Nanobody variants against Stage 0 sporulation protein A homolog

The target is Stage 0 sporulation protein A homolog: MKTVLIIEDNPTNAKLVRDILQLHGYNTLEATTAQLGITLAKEKRPDLIVMDIGLPGMDGLTATQLLKTDPVTAPIPILALTAYAMKGDAEKCFAAGCSAYLPKPISITGLLTQVKLLSGD

The starting nanobody, numbered sequentially rather than by an antibody scheme: EVQLVESGGGVVQPGGSLRLSCAASGFLVRDNRMYWYRQAAGIERELIASIDSRGRKNYVDSVKGRFTISRDNSENTMYLQMNSLRAEDTGLYYCAARTISRFVPPHHYWGQGTLVTVSS

Modelled complex:
């Protein structure tokens, strides 16, 4: 069973991602801040991270860079959630080390397809 | 050192076919999850297909039924067979790998891309 760490400060978005993934056989961990998310990624070593790029404080791109520079967490694929997918925005995500991205609002099919492509059975 | 090299891109008419290759070195394709991405002009890079170490294949809906990911373990090469090509398939195609080999750091590695142009 795969474990997905959800780093999202908005409780409605976090609940949506959690419920979709749990219903489809994934374990989930949650963090409301980038710092907590980095700590959980190191301690729990999830199979995938779903990262909201628009986090308050330390943003998701900075958190992604930190995760990718640490050899403990660098192998973990990161699926970025973004409010708007403009050409420059996705390239910043990939430059920071994200493996893929999804635009908000999150579609059930889009989330499941990307999670499955990145780490699914 | 890990290296991924794409080839097989080119110009093709709508409805045509191309086969992309991704030659890998520094790790074994058979042991790792492998990916194809594409990036069209004005569109963000997207993950479109994957194959895991057990040979399980996954696709996004826009390519399902038209594209087939495969690998040849004896050649240490991954392929993307693209059929029924459309103008919207035009873009730069990248292969990538998530390695779990004990001989290289576990990481997501990228190729440099091969261009596919579908022109009417």
């Amino acid at each position: 069973m795969k474990t997905v760490l959800i780093i999202e400060d908005n409780p409605t978005n976090a609940k949506l991602v959690r419920d979709i993934l749990q219903l489809h056989g994934y374990n989930t961990l949650e963090a409301t801040t980038a710092q907590l998310g980095i700590t959980l990624a190191k301690e729990k070593r999830p199979d995938l991270i779903v990262m909201d790029i628009g986090l308050p404080g330390m943003d998701g791109l900075t958190a992604t860079q930190l995760l990718k520079t640490d050899p403990v967490t660098a192998p973990i694929p990161i699926l970025a959630l973004t409010a708007y997918a403009m050409k420059g925005d996705a390239e910043k995500c990939f430059a920071a080390g994200c493996s893929a991205y999804l635009p908000k609002p999150i579609s059930i099919t889009g989330l499941l397809t990307q999670v499955k492509l990145l780490s699914g059975d | 050192e890990v290296q991924l090299v794409e080839s097989g891109g080119g110009v093709v008419q709508p409805g045509g076919s191309l086969r992309l290759s991704c030659a890998a070195s520094g790790f074994l394709v058979r042991d790792n999850r492998m990916y194809w991405y594409r990036q069209a002009a004005g569109i963000e890079r997207e993950l479109i297909a994957s194959i895991d170490s057990r040979g399980r294949k996954n696709y996004v809906d826009s390519v399902k039924g038209r594209f087939t990911i495969s690998r040849d373990n004896s050649e240490n090469t991954m392929y993307l067979q693209m059929n029924s090509l459309r103008a919207e398939d035009t873009g730069l195609y990248y292969c990538a790998a998530r390695t779990i080999s004990r001989f290289v750091p576990p990481h997501h590695y990228w190729g440099q891309g091969t261009l596919v142009t579908v022109s009417s």

Nothing here is measured; all structures and outcomes are computed predictions.

1. Is Tyr35Ile expected to enhance or reduce affinity? Prediction: Reduce it, greatly. In the starting sequence, Tyr35 of the binder's CDR1 rests against target Leu118. With isoleucine, the model finds no reliable way to dock the binder, which suggests that a shorter, branched side chain cannot stand in for the aromatic ring. Tyr35 stays.

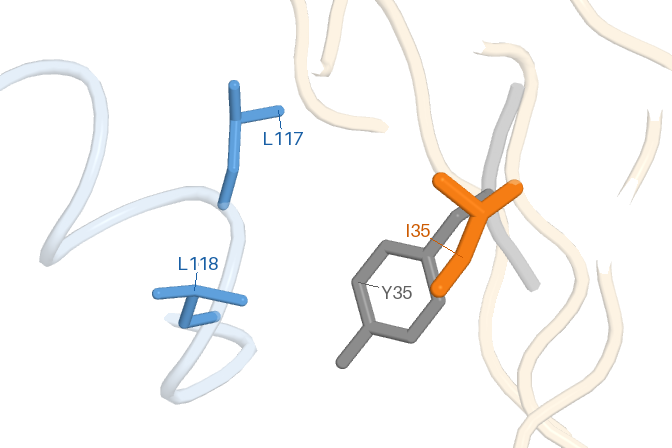
Tyr35Ile beside target Leu117 and Leu118, with the old side chain gray, the new one orange and target residues blue. Only one of the repeated predictions is pictured each time, with dashes for its possible hydrogen bonds; the description keeps to bonds found in a majority of the models.

2. Would the binder bind better or worse after Tyr59Leu? Prediction: Neither; it should be similar. Tyr59 in CDR2 only grazes target Thr113 and Leu117, and leucine keeps a faint contact with Leu117. The position seems too peripheral for this edit to matter, and the parent sequence is unchanged.

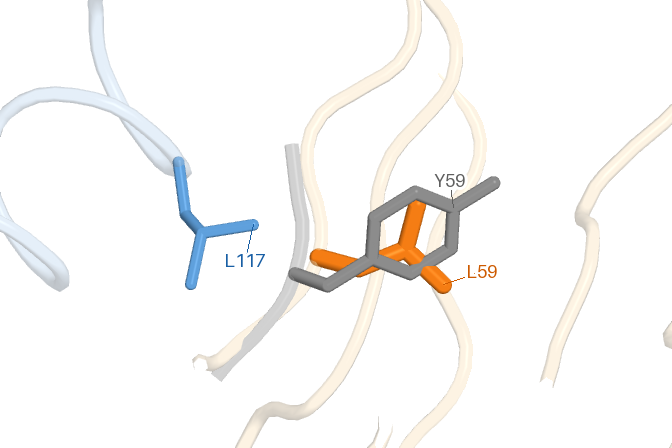
Tyr59Leu beside target Leu117.

3. Does His108Phe make this a better binder? Prediction: Yes, it does. Either ring at this CDR3 position lies against target Ser99, so the gain may come from burying a less polar side chain there. It comes even though binder Glu44 loses its hydrogen bond to the backbone of target Ala90, and binder Arg33 now sits near the like charge of target Lys2. This candidate becomes the parent sequence.

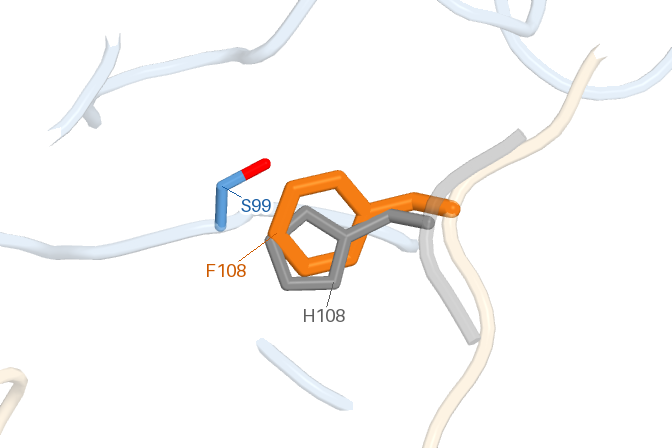
His108Phe beside target Ser99.

4. Does His107Gly improve binding, or is it a liability? Prediction: It improves binding. His107 in CDR3 brushes target Lys68, Ala74 and Pro75, while glycine brushes only Ala74 and Pro75. These contacts do not explain the gain, though glycine's backbone freedom may help the loop settle. The edit is carried forward.

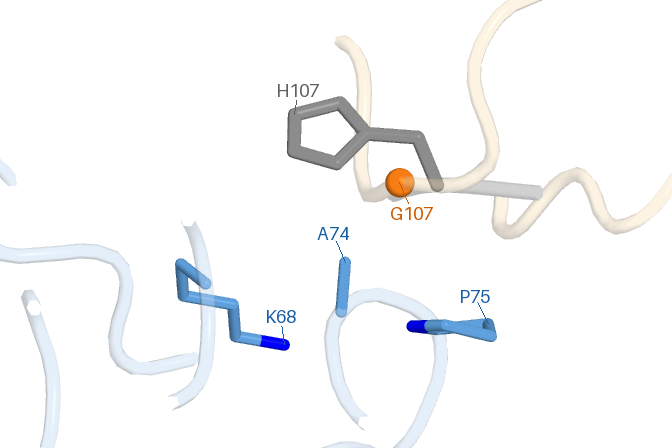
His107Gly with target Lys68, Ala74 and Pro75.

5. Does Arg33Leu damage binding to the target, or not? Prediction: It does; binding suffers. Although close to target Lys2, Arg33 in CDR1 lies against target Leu118 and Ser119 and hydrogen-bonds to their backbone. Leucine trades all this for contact with target Gly120. The backbone at this end of the target appears to suit a long hydrogen-bond donor, so Arg33 stays.

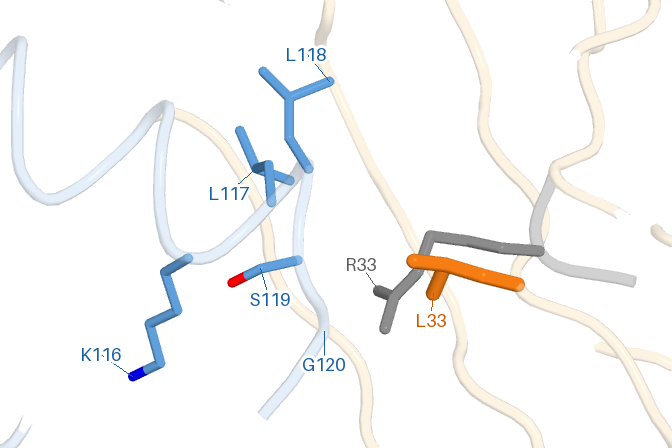
Arg33Leu with target residues Lys116 through Gly120.

6. Is the Ser50Trp candidate better, worse or the same as the parent sequence for binding? Prediction: Far worse. Ser50 in CDR2 sits against target Leu117 and hydrogen-bonds to its backbone. With tryptophan, no trustworthy complex emerges, plausibly because the large ring cannot fit where serine approaches so closely. The edit is dropped.

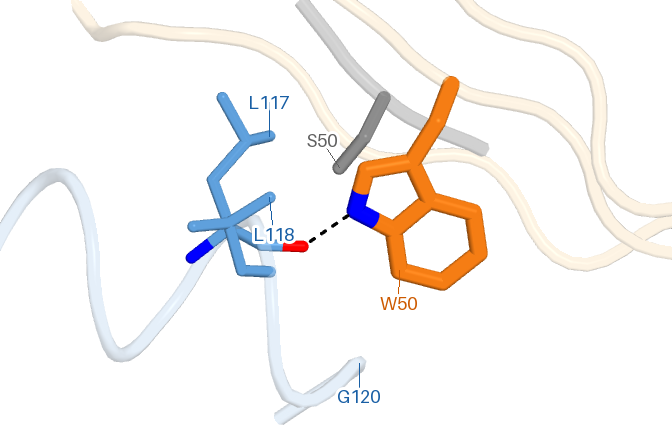
Ser50Trp with target Leu117, Leu118 and Gly120.

7. Is Ser50Val expected to enhance or reduce affinity? Prediction: Reduce it sharply. Valine is much smaller than tryptophan, yet it too leaves the binder's placement uncertain. Both replacements add bulk and remove the hydroxyl, so the fit against target Leu117 may depend on small size, hydrogen bonding or both. The binder keeps Ser50.

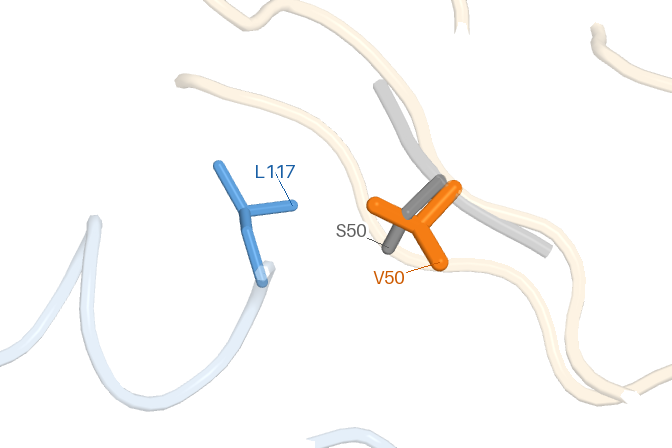
Ser50Val beside target Leu117.

8. Would the binder bind better or worse after Tyr35Arg? Prediction: Much worse, apparently. In the current parent sequence, Tyr35 both contacts target Leu118 and hydrogen-bonds to its backbone. Arginine offers length and hydrogen-bond donors, but gives no dependable bound structure. Since isoleucine also fares badly, the site probably favors tyrosine's combination of flat ring and polar tip. Tyr35 is retained.

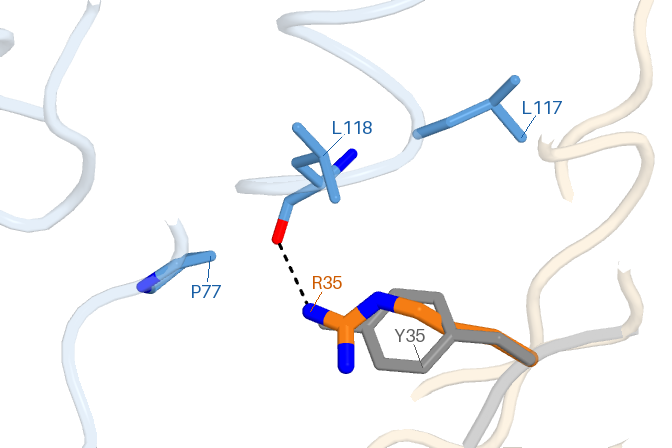
Tyr35Arg with target Pro77, Leu117 and Leu118.

9. Does Thr99Val make this a better binder? Prediction: Yes, it does. This CDR3 residue only skims target Pro75, before and after, so the contacts leave the gain unexplained. Replacing a hydroxyl with a methyl preserves the branched shape and might improve packing within the binder itself. Val99 joins the parent sequence.

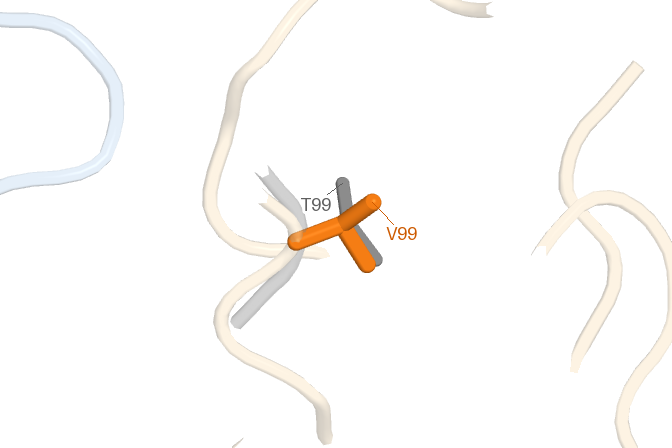
Thr99Val, with no target residue near enough to be drawn.

10. Does Asn58His/Phe103Leu/Pro105Arg improve binding, or is it a liability? Prediction: It improves binding. In CDR2, His58 keeps asparagine's contacts with target Lys116 and Leu117 and also reaches Asp121, hydrogen-bonding to its backbone. In CDR3, position 103 has no lasting target contact with either side chain. Neither does Pro105, but Arg105 hydrogen-bonds to the backbone of target Thr69 and lies against Pro71. The added reach at 58 and 105 could explain the gain, although no edit is tested alone. All three are carried forward.

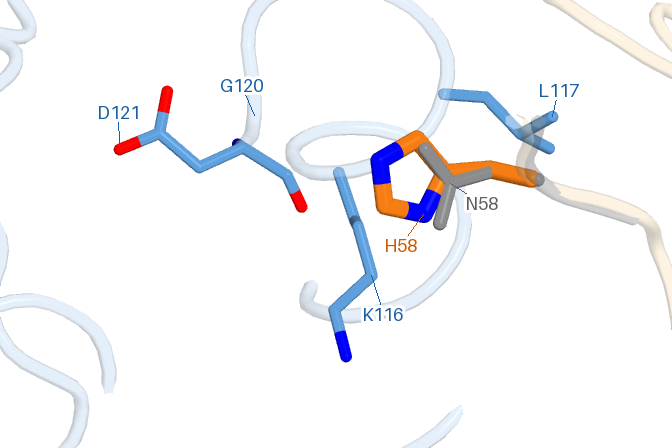
Asn58His with target Lys116, Leu117, Gly120 and Asp121.

11. Does Arg33Ser/Tyr35Lys/Pro106Ser damage binding to the target, or not? Prediction: It does; binding suffers badly. In the parent sequence, Arg33 hydrogen-bonds to the target backbone at Leu118 and Gly120, Tyr35 does so at Leu118, and Pro106 in CDR3 rests on target Pro75. The candidate cannot be placed on the target with any certainty. Earlier results make the CDR1 edits likely contributors, but the effects cannot be separated. None is kept.

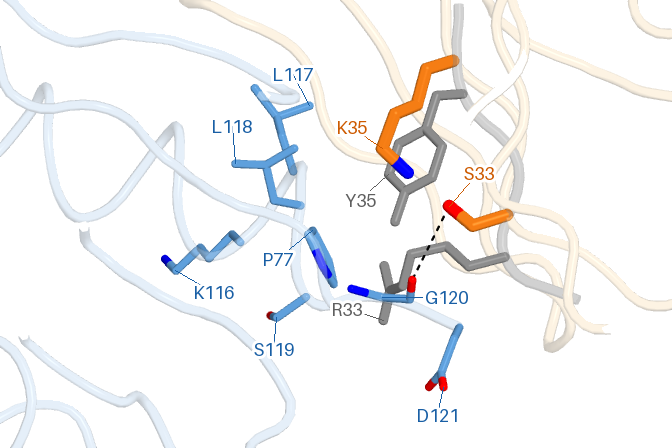
Arg33Ser/Tyr35Lys with target Pro77 and Lys116 through Asp121.

12. Is the Arg98Ile candidate better, worse or the same as the parent sequence for binding? Prediction: Worse. Arg98 in CDR3 lies against target Pro75 and Pro77 and hydrogen-bonds to the backbone of Asp47 and Pro75. Isoleucine keeps the packing but loses those bonds, suggesting that nonpolar contact alone is not enough. Elsewhere, binder His58 gains contact with target Gly120, while binder Arg33 loses part of its hold and binder Glu44 loses its hydrogen bond to target Tyr101. Arg98 stays.

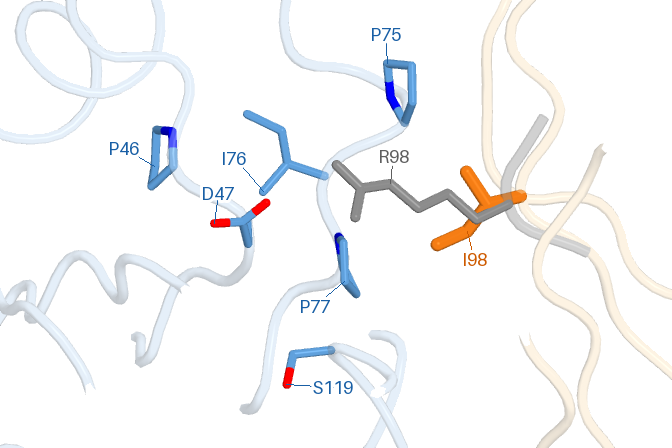
Arg98Ile with nearby target residues, including Asp47, Pro75 and Pro77.

13. Is Arg56Lys expected to enhance or reduce affinity? Prediction: Reduce it. Arg56 in CDR2 contacts target Asp121, and lysine keeps that contact while adding a hydrogen bond to its backbone. However, binder Arg33 shifts a backbone hydrogen bond from target Gly120 to Ser119, and binder Arg98 loses its bond to target Asp47. Those changes may outweigh the local gain and some new packing against target Gly120. The parent sequence stands.

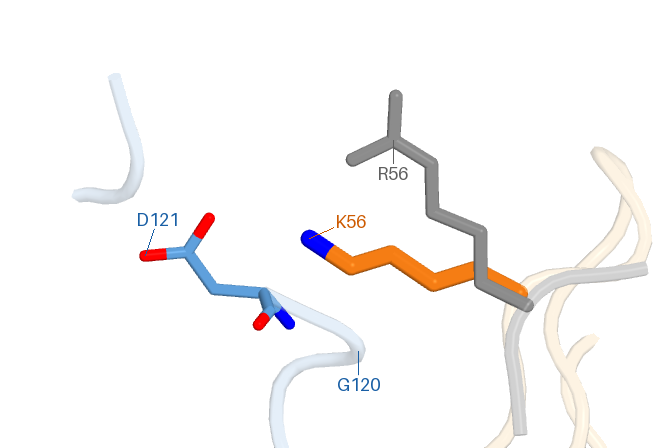
Arg56Lys with target Gly120 and Asp121.

14. Would the binder bind better or worse after Arg56Tyr/Arg105Gln/Pro106Met? Prediction: Worse, apparently. Binder Tyr56 loses the contact with target Asp121, and binder Gln105 gives up those with target Thr69 and Pro71. Met106 still meets target Pro75, as proline does. Losing the reach of the arginines is a plausible cause, though their shares are unknown. The candidate is set aside.

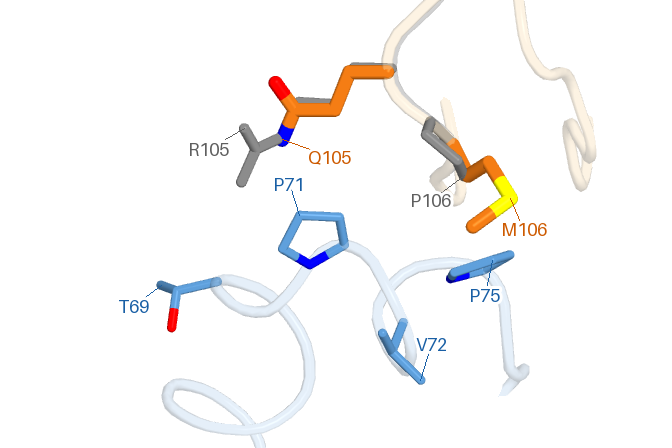
Arg105Gln/Pro106Met with target Thr69, Pro71, Val72 and Pro75.

15. Does Arg33Val/Asp52Tyr/Gly107Trp make this a better binder? Prediction: No, a far worse one. In CDR2, Tyr52 removes a negative charge near target Asp121 and hydrogen-bonds to the target backbone from Leu117 through Gly120. In CDR3, Trp107 presses against target Lys68 and Ala74, where glycine makes little contact. But binder Val33 loses arginine's hold on target Leu118 through Gly120, and binder Glu44 loses its bond to target Tyr101. The new contacts apparently fail to compensate, though no single edit can be blamed. None is carried forward.

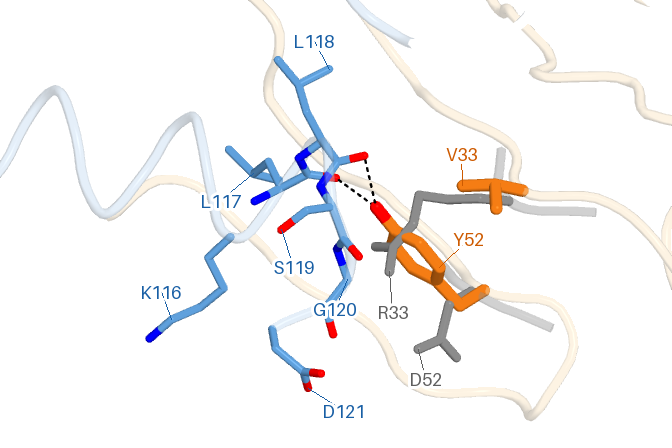
Arg33Val/Asp52Tyr with target residues Lys116 through Asp121.

The best design overall is candidate 10, which carries Asn58His/Thr99Val/Phe103Leu/Pro105Arg/His107Gly/His108Phe and is predicted to bind far better than the start: EVQLVESGGGVVQPGGSLRLSCAASGFLVRDNRMYWYRQAAGIERELIASIDSRGRKHYVDSVKGRFTISRDNSENTMYLQMNSLRAEDTGLYYCAARVISRLVRPGFYWGQGTLVTVSS

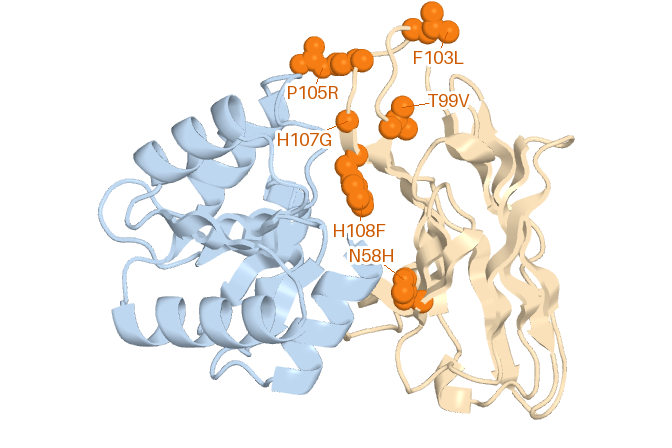
The final complex, with the target pale blue, the binder pale orange and side chains that differ from the start as orange spheres.

What does this target want from a binder? The predictions favor side chains that both pack against it and hydrogen-bond to its backbone. Along the target's C-terminal stretch, Lys116 to Asp121, that means a binder with arginine at 33, tyrosine at 35 and a small serine at 50. Arginine is preferred to lysine at 56, and histidine at 58 is supported as part of a combined edit.

At the target's proline-rich loop, Pro71 to Pro77, the predictions favor binder Arg98 and, again within a combined edit, Arg105. Elsewhere in CDR3 they favor nonpolar Val99 and Phe108, and glycine at 107. Binder framework residues Tyr37, Glu44, Arg45, Leu47 and Trp110 also line the modelled interface, but are untested.

The predictions weigh most heavily against replacing Tyr35 or enlarging Ser50, and also against trading Arg33 or Arg98 for purely hydrophobic side chains. They give no reason to prize a new contact when established hydrogen bonds are lost along with it.